An aspartate on one of the target's helices is the landmark of this site, with several side chains from two nanobody loops gathered around it. The target is a SiaC family regulatory phosphoprotein domain-containing protein from Cytophagales. All structures and binding effects here come from computation, not experiment.

Target sequence: MKSLIITQEKYTPYISFNTDTNIFDIAGESYSEDAFVFYQALLKWLSDYLKVNQRPITLNFRLLYFNTSSSQAIFHILEMLEDYAERENVDVQVNWYAKPNDSSMMEDGLYYQDNFDALSFNMQAL

Starting nanobody: QVQLVESGGGLVQAGGSLRLSCAASGSTSSIYFMGWYRQAPGKQRDFLAVISRKGNGAYADSVKGRFTISRDNAKNTAYLQMNSLKVEDTAVYYCAAKLPYDFDTYYWGQGTQVTVSS

Modelled complex:
């Protein structure tokens, strides 16, 4: 499958899911009121890719901000990756980047870390 | 309603150690995060550390490697172990408690003074 590349826009983040390296990046800000519309294509692409891929995946979150509807989409992405990690018995790493003094972004990362035991979920300094 | 009470503050020499405690009471089952902040005179309140209900923690760069947050869920208590204290660590230290999806709901303690002398 081809890599998924989505250019950053005013309310939506940059997406780079590289199928050659299996290094996936989500960066910028995610605060569209219609986050479902934005993430629908990403979620479909990821669902299709995870059916034909058996290699380890690294997902990097470099978000400065995200809203509640984006939070739900992120949770769904992580559910799909956790199912993949268990099903294929492969390492899936998630790196959650937060600025050192951004307690809210750190808390969000810790909440996801707590909910996804089969992922190698790492808190990282931005 | 949640009430937070900090204890363990005091005077300590630079290079020394101090352990702060934060006891939570009331509707404590709603607490997911417990955290520590500090405020020096004339400065904004600074984030130091946060710990989730499952015990995963994160730290501000200024205290990483020197401070350790922990919690005892049976006692509804969070702790901040402060090692290698510096004069610039002098501040009022505040405990905070938070819900996982409510960015505006903070429960704060009254604060405890920590003074580090050279």
């Amino acid at each position: 499958m081809k890599s998924l590349i989505i250019t950053q826009e005013k309310y939506t983040p940059y997406i780079s899911f590289n199928t050659d390296t299996n290094i996936f990046d989500i960066a910028g800000e995610s605060y569209s009121e219609d986050a479902f519309v934005f993430y629908q294509a990403l979620l479909k692409w990821l669902s299709d890719y995870l059916k034909v891929n058996q290699r380890p995946i690294t997902l990097n979150f470099r978000l400065l901000y995200f809203n509640t509807s984006s939070s739900q989409a992120i949770f769904h992405i992580l559910e799909m990756l956790e199912d993949y990690a268990e099903r294929e018995n492969v390492d899936v790493q998630v790196n959650w980047y937060a600025k050192p003094n951004d307690s809210s972004m750190m808390e969000d990362g810790l909440y996801y870390q707590d909910n996804f035991d089969a992922l190698s979920f790492n808190m990282q300094a931005l | 309603q949640v009430q937070l009470v900090e204890s363990g503050g005091g005077l300590v020499q630079a290079g020394g150690s101090l352990r702060l405690s934060c006891a939570a009471s009331g509707s404590t089952s709603s607490i997911y995060f417990m955290g520590w902040y500090r405020q020096a005179p004339g400065k904004q309140r600074d984030f130091l550390a946060v710990i989730s209900r499952k015990g995963n923690g994160a730290y501000a760069d200024s205290v990483k490697g020197r401070f350790t947050i922990s919690r005892d869920n049976a006692k509804n208590t969070a702790y901040l172990q402060m090692n290698s204290l510096k004069v610039e660590d002098t501040a009022v230290y505040y405990c905070a408690a938070k819900l996982p999806y409510d960015f505006d709901t903070y429960y704060w303690g009254q604060g405890t003074q920590v003074t580090v002398s050279s």

Numbering is sequential along each chain, with no antibody scheme. That aspartate, D114, takes hydrogen bonds from the binder's Y32, S52, K54 and N56. Nearby, the binder's K98 forms a salt bridge with target E107, and its F33 rests against target E107, L110 and Y111. Mutations are always in the binder, and each variant is compared with the working design, the best so far.

## Positions 56 and 100

N to E at position 56, together with P to M at position 100, reduces predicted binding. In CDR2, N56 lay against target Q113 and hydrogen-bonded to D114. Glutamate only grazes them, plausibly repelled by the aspartate. In CDR3, methionine also loses proline's faint touch on target Y111, so either mutation could be responsible.

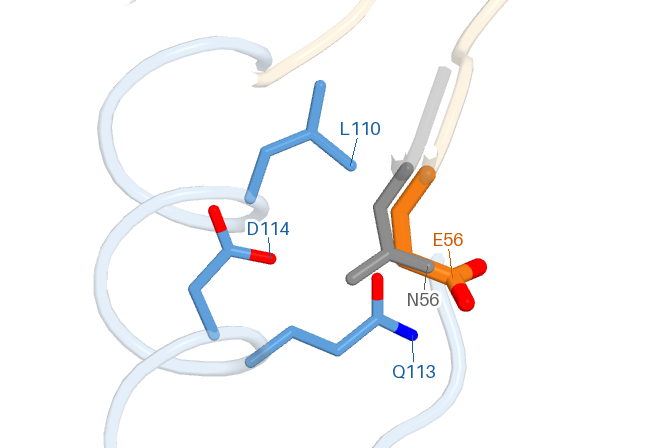
N to E at position 56 near target L110, Q113 and D114, with the old side chain gray, the new one orange and target residues blue. Dashes in these pictures mark polar contacts in a single prediction; the text counts only contacts that most of the models share.

## Position 103

With F to G at position 103, predicted binding is improved. This CDR3 phenylalanine only brushed target D108, and glycine makes no lasting contact. Contacts don't explain the gain, though the loop may settle more easily without the ring. The mutation joins the working design.

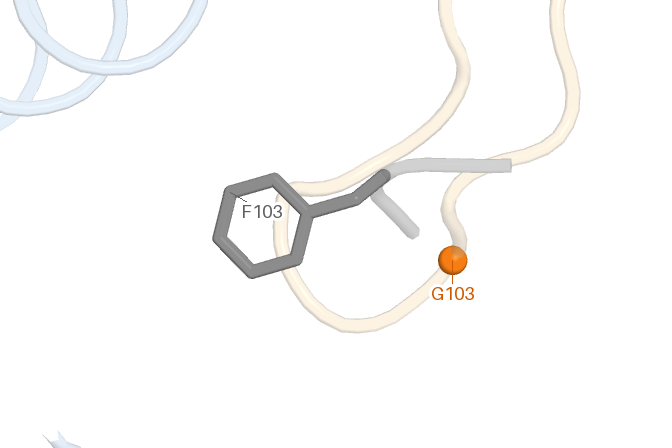
F to G at position 103, with the old binder laid onto the new pose and no target residue close enough to draw.

## Positions 52 and 54

Combining S to Y at position 52 with K to N at position 54 sharply reduces predicted binding. Both original CDR2 residues hydrogen-bonded to target D114, and the variant has no reliable pose. Tyrosine may be too big for the serine's place.

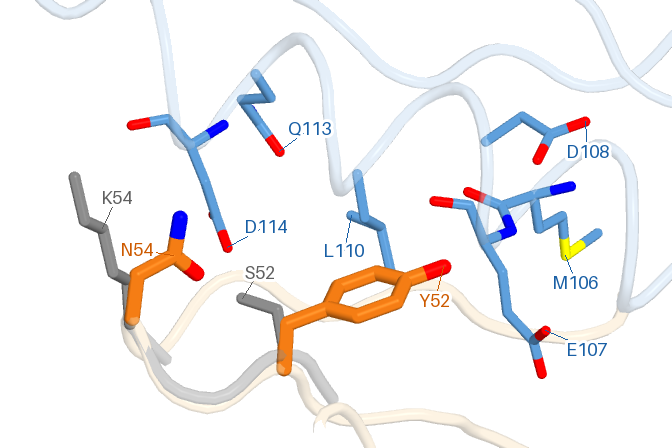
S to Y at position 52 and K to N at position 54, laid onto the earlier pose beside target M106, E107, D108, L110, Q113 and D114.

## Positions 32 and 54

Y to W at position 32 and K to P at position 54 leave predicted binding greatly reduced. In CDR1, tryptophan keeps a hydrogen bond to target D114 but loses tyrosine's packing on Y111. Proline touches D114 without lysine's bond to its backbone, and may also strain the loop.

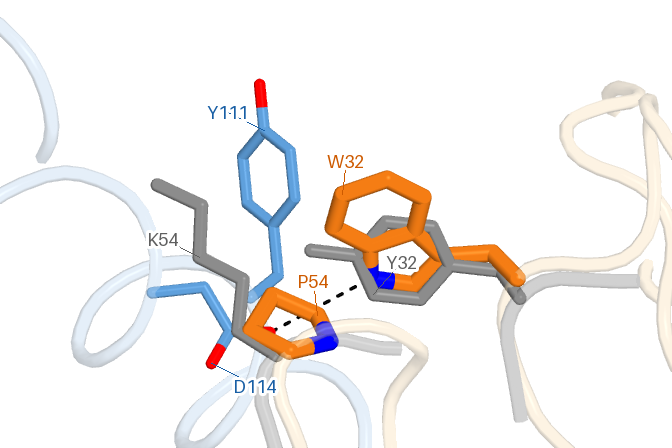
Y to W at position 32 and K to P at position 54, with target Y111 and D114.

## Positions 58 and 98

After A to V at position 58 and K to L at position 98, predicted binding falls steeply. In CDR2, valine retains alanine's contacts with target M106 and M123 but not L110. In CDR3, leucine touches target E107 but cannot replace the salt bridge, probably leaving that charge poorly compensated. The binder's F47 also loses contact with target S103.

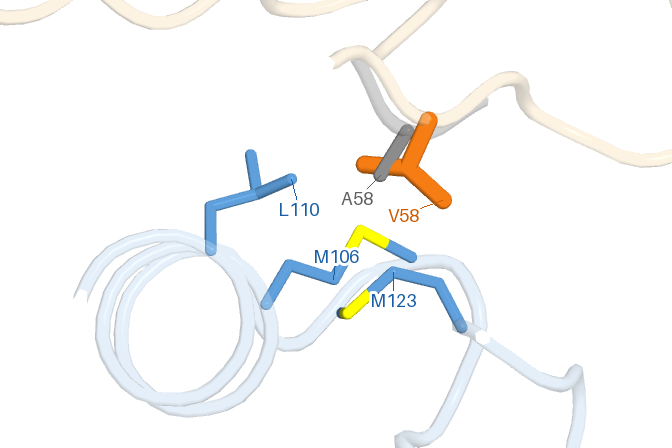
A to V at position 58, with target M106, L110 and M123.

## Position 28

T to V at position 28 leaves predicted binding essentially unchanged. Neither side chain at this CDR1 position has steady contact with the target, and threonine stays.

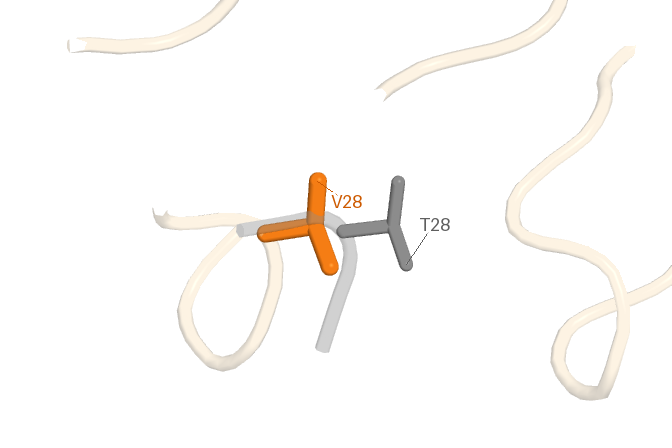
T to V at position 28, with no target residue near enough to show.

## Positions 52 and 106

Pairing S to L at position 52 with Y to W at position 106 cuts predicted binding heavily. S52 hydrogen-bonded to target D114, and Y106 in CDR3 to target E107. Both hydroxyls are now gone, and no dependable pose emerges to show which mattered more.

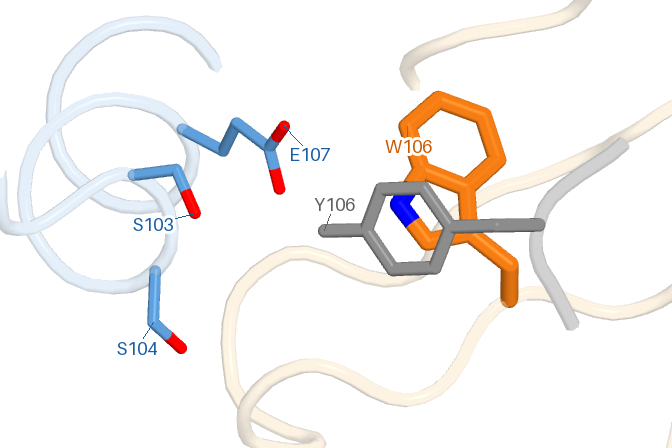
Y to W at position 106, with target S103, S104 and E107.

## Positions 52 and 56

For S to R at position 52 plus N to H at position 56, predicted binding is strongly reduced. Two hydrogen-bond partners of target D114 are replaced, and the pose becomes uncertain. Arginine's charge should suit an aspartate, so its size may be the problem.

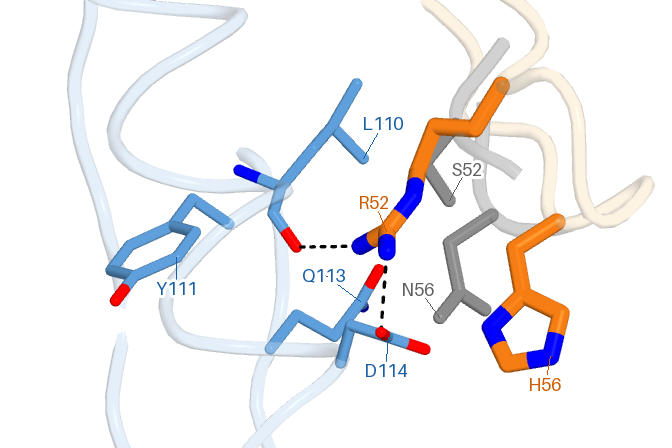
S to R at position 52 and N to H at position 56, with target L110, Y111, Q113 and D114.

## Positions 54 and 106

K to G at position 54 and Y to R at position 106 together improve predicted binding. Glycine gives up lysine's packing but hydrogen-bonds to target D114 through its own backbone. Arginine turns tyrosine's hydrogen bond with target E107 into a salt bridge, a natural match for this acidic surface. The binder's F33 loses contact with target L110. Neither mutation can be credited alone, and both are carried forward.

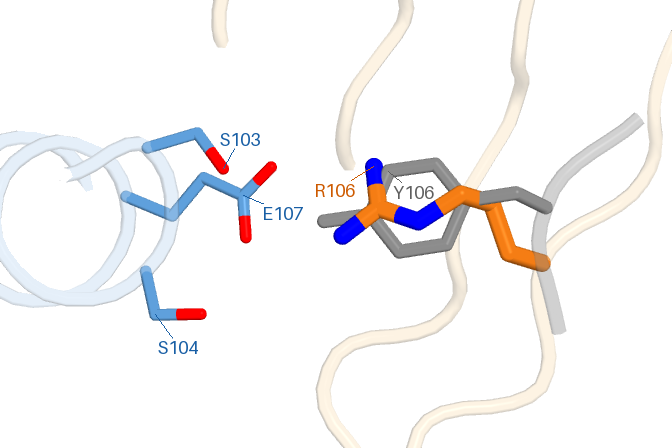
Y to R at position 106, with target S103, S104 and E107.

## Position 56

Predicted binding is about the same with N to Y at position 56. The ring lies against target Q113 and D114, perhaps making up for asparagine's lost hydrogen bond to D114. The working design keeps asparagine.

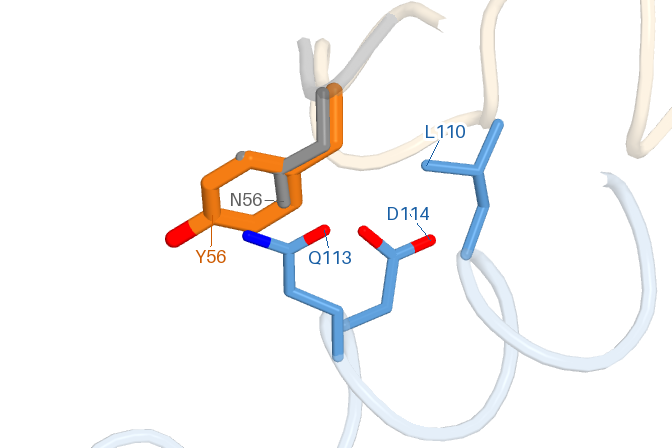
N to Y at position 56, with target L110, Q113 and D114.

## Positions 52 and 57

S to H at position 52 with G to W at position 57 brings a large reduction in predicted binding. Serine bonded to target D114, while the CDR2 glycine just skimmed L110. No trustworthy pose remains, and either ring could be crowding the helix.

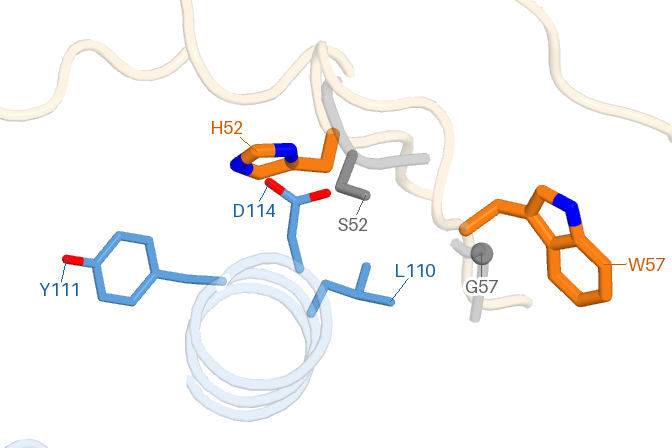
S to H at position 52 and G to W at position 57, with target L110, Y111 and D114.

## Position 101

Y to G at position 101 makes no real difference to predicted binding. This CDR3 position has no stable target contact before or after, and tyrosine is retained.

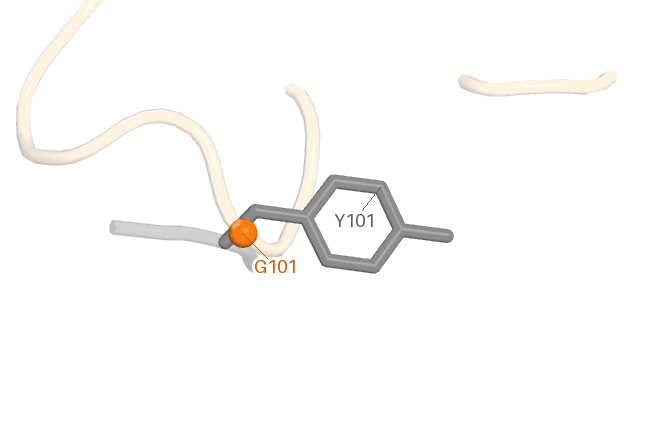
Y to G at position 101, with no target residue within drawing range.

## Positions 56 and 105

With N to Y at position 56 and T to R at position 105, predicted binding holds level. Tyrosine again trades the hydrogen bond to target D114 for packing. The CDR3 arginine, like the threonine before it, finds no steady partner, so positive charge seems to help only if it reaches an acid. Neither is kept.

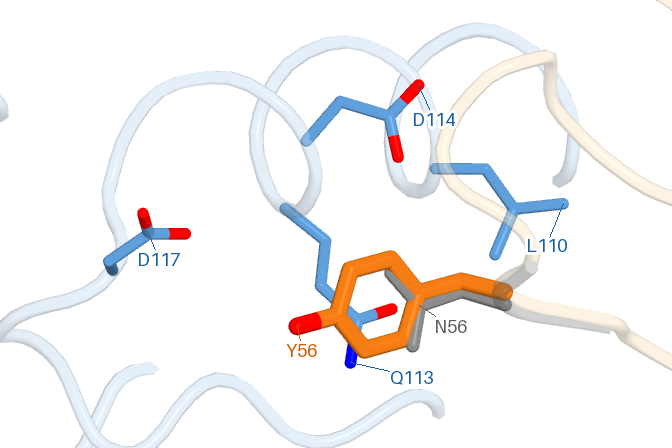
N to Y at position 56, with target L110, Q113, D114 and D117.

## Positions 33 and 54

F to W at position 33 alongside G to L at position 54 leaves predicted binding roughly unchanged. In CDR1, tryptophan keeps the packing on target E107, bonds to its backbone and reaches Y111. Leucine rests on target D114 but loses glycine's hydrogen bond. These effects may cancel, and the working design stands.

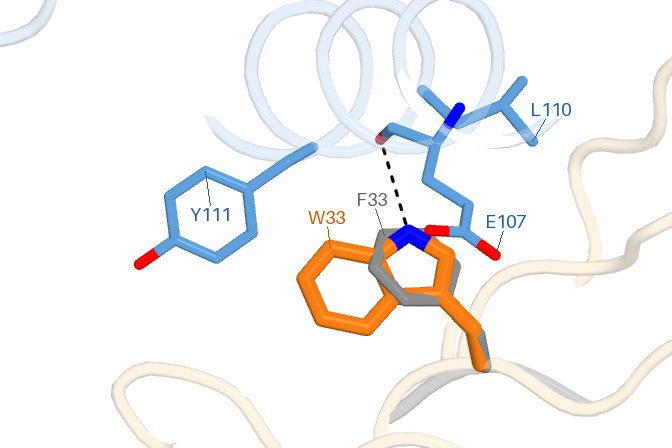
F to W at position 33, with target E107, L110 and Y111.

## Positions 52 and 98

S to T at position 52 and K to N at position 98 reduce predicted binding by a wide margin. Threonine preserves the bond to target D114 and adds packing there and on L110. Asparagine offers target E107 a neutral hydrogen bond in place of a salt bridge. The binder's P100 and Y101 gain contact with target Y111, while its A58 leaves target M106. The lost charge is a plausible cause, but so is threonine's extra methyl.

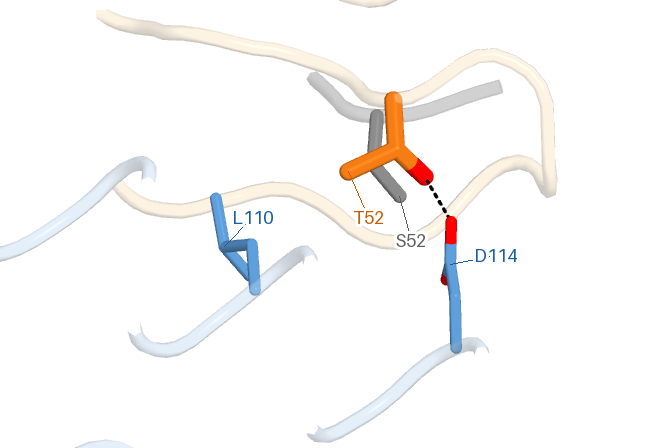
S to T at position 52, with target L110 and D114.

## Positions 56 and 99

When N to Y at position 56 comes with L to G at position 99, predicted binding is improved. Tyrosine covers target Q113 and D114 as before. It was neutral alone, which points to the CDR3 glycine or to the combination, although neither residue at 99 steadily touches the target.

The loop may be rearranging. The binder's P100 now packs on target Y111 and its F47 on target N101. Meanwhile its K98 loses the salt bridge to target E107, and its D102 comes close to the like-charged target D108. Both mutations enter the working design.

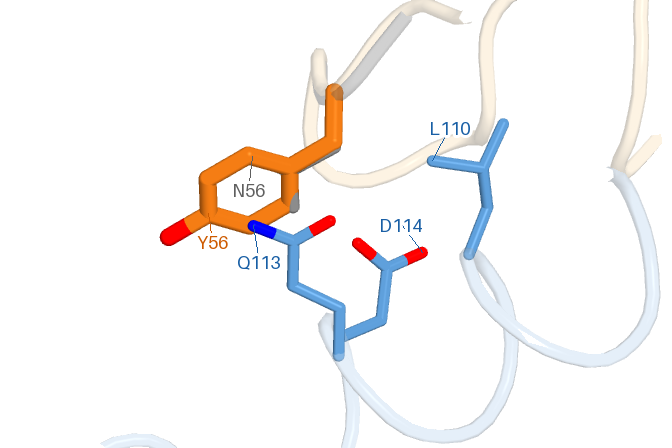
N to Y at position 56, with target L110, Q113 and D114.

## Position 52

S to K at position 52 reduces predicted binding severely. Serine's hydrogen bond to target D114 gives way to a model with no credible pose. This mutation comes alone, and it suggests that a complementary charge cannot make up for a side chain that is too long.

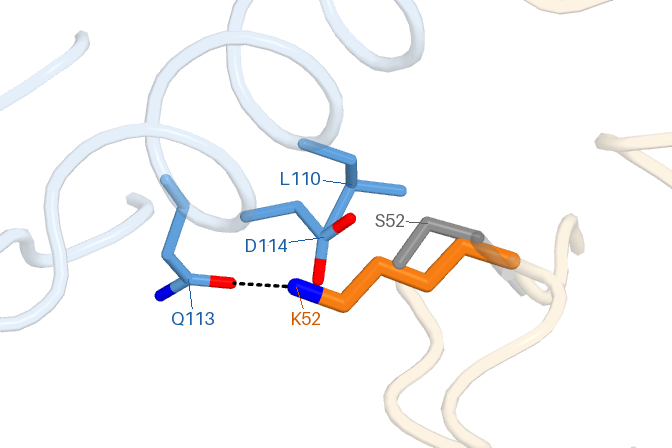
S to K at position 52, with target L110, Q113 and D114.

## What this target wants

The best design carries G54, Y56, G99, G103 and R106. Its predicted binding is far better than at the start, and its interface is modelled with confidence.

Final nanobody: QVQLVESGGGLVQAGGSLRLSCAASGSTSSIYFMGWYRQAPGKQRDFLAVISRGGYGAYADSVKGRFTISRDNAKNTAYLQMNSLKVEDTAVYYCAAKGPYDGDTRYWGQGTQVTVSS

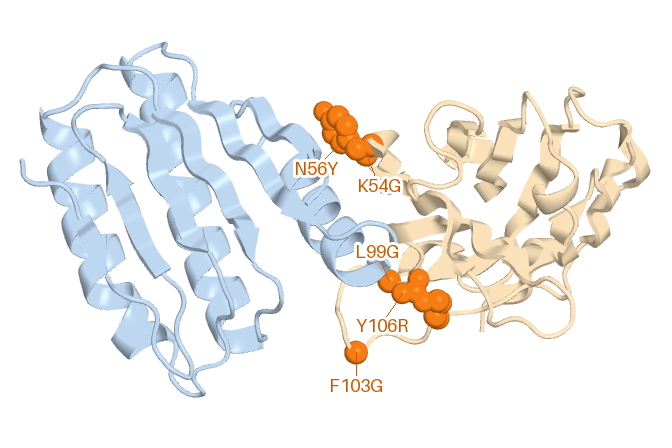
The final complex, with the target pale blue, the binder pale orange and side chains that differ from the start as orange spheres.

The predictions favor surrounding target D114 with hydrogen-bond donors that fit: the binder's Y32, the backbone of G54 and, above all, a small S52. Position 56 accepts asparagine or tyrosine. At target E107 they favor a positive partner, R106 in the final design, with an aromatic residue at binder position 33. Both variants that replaced the binder's K98 fared badly, so lysine is the safer choice even though its salt bridge is eventually lost.

The binder's F47 and A58 cover target M106, and its P100 and Y32 meet target Y111. In CDR3, the predictions favor glycine at 103 and, alongside Y56, at 99. They argue most clearly against bulk at 52, where every residue larger than threonine came with an unreliable pose. On the weaker evidence of paired mutations, they also disfavor glutamate at 56 and proline at 54.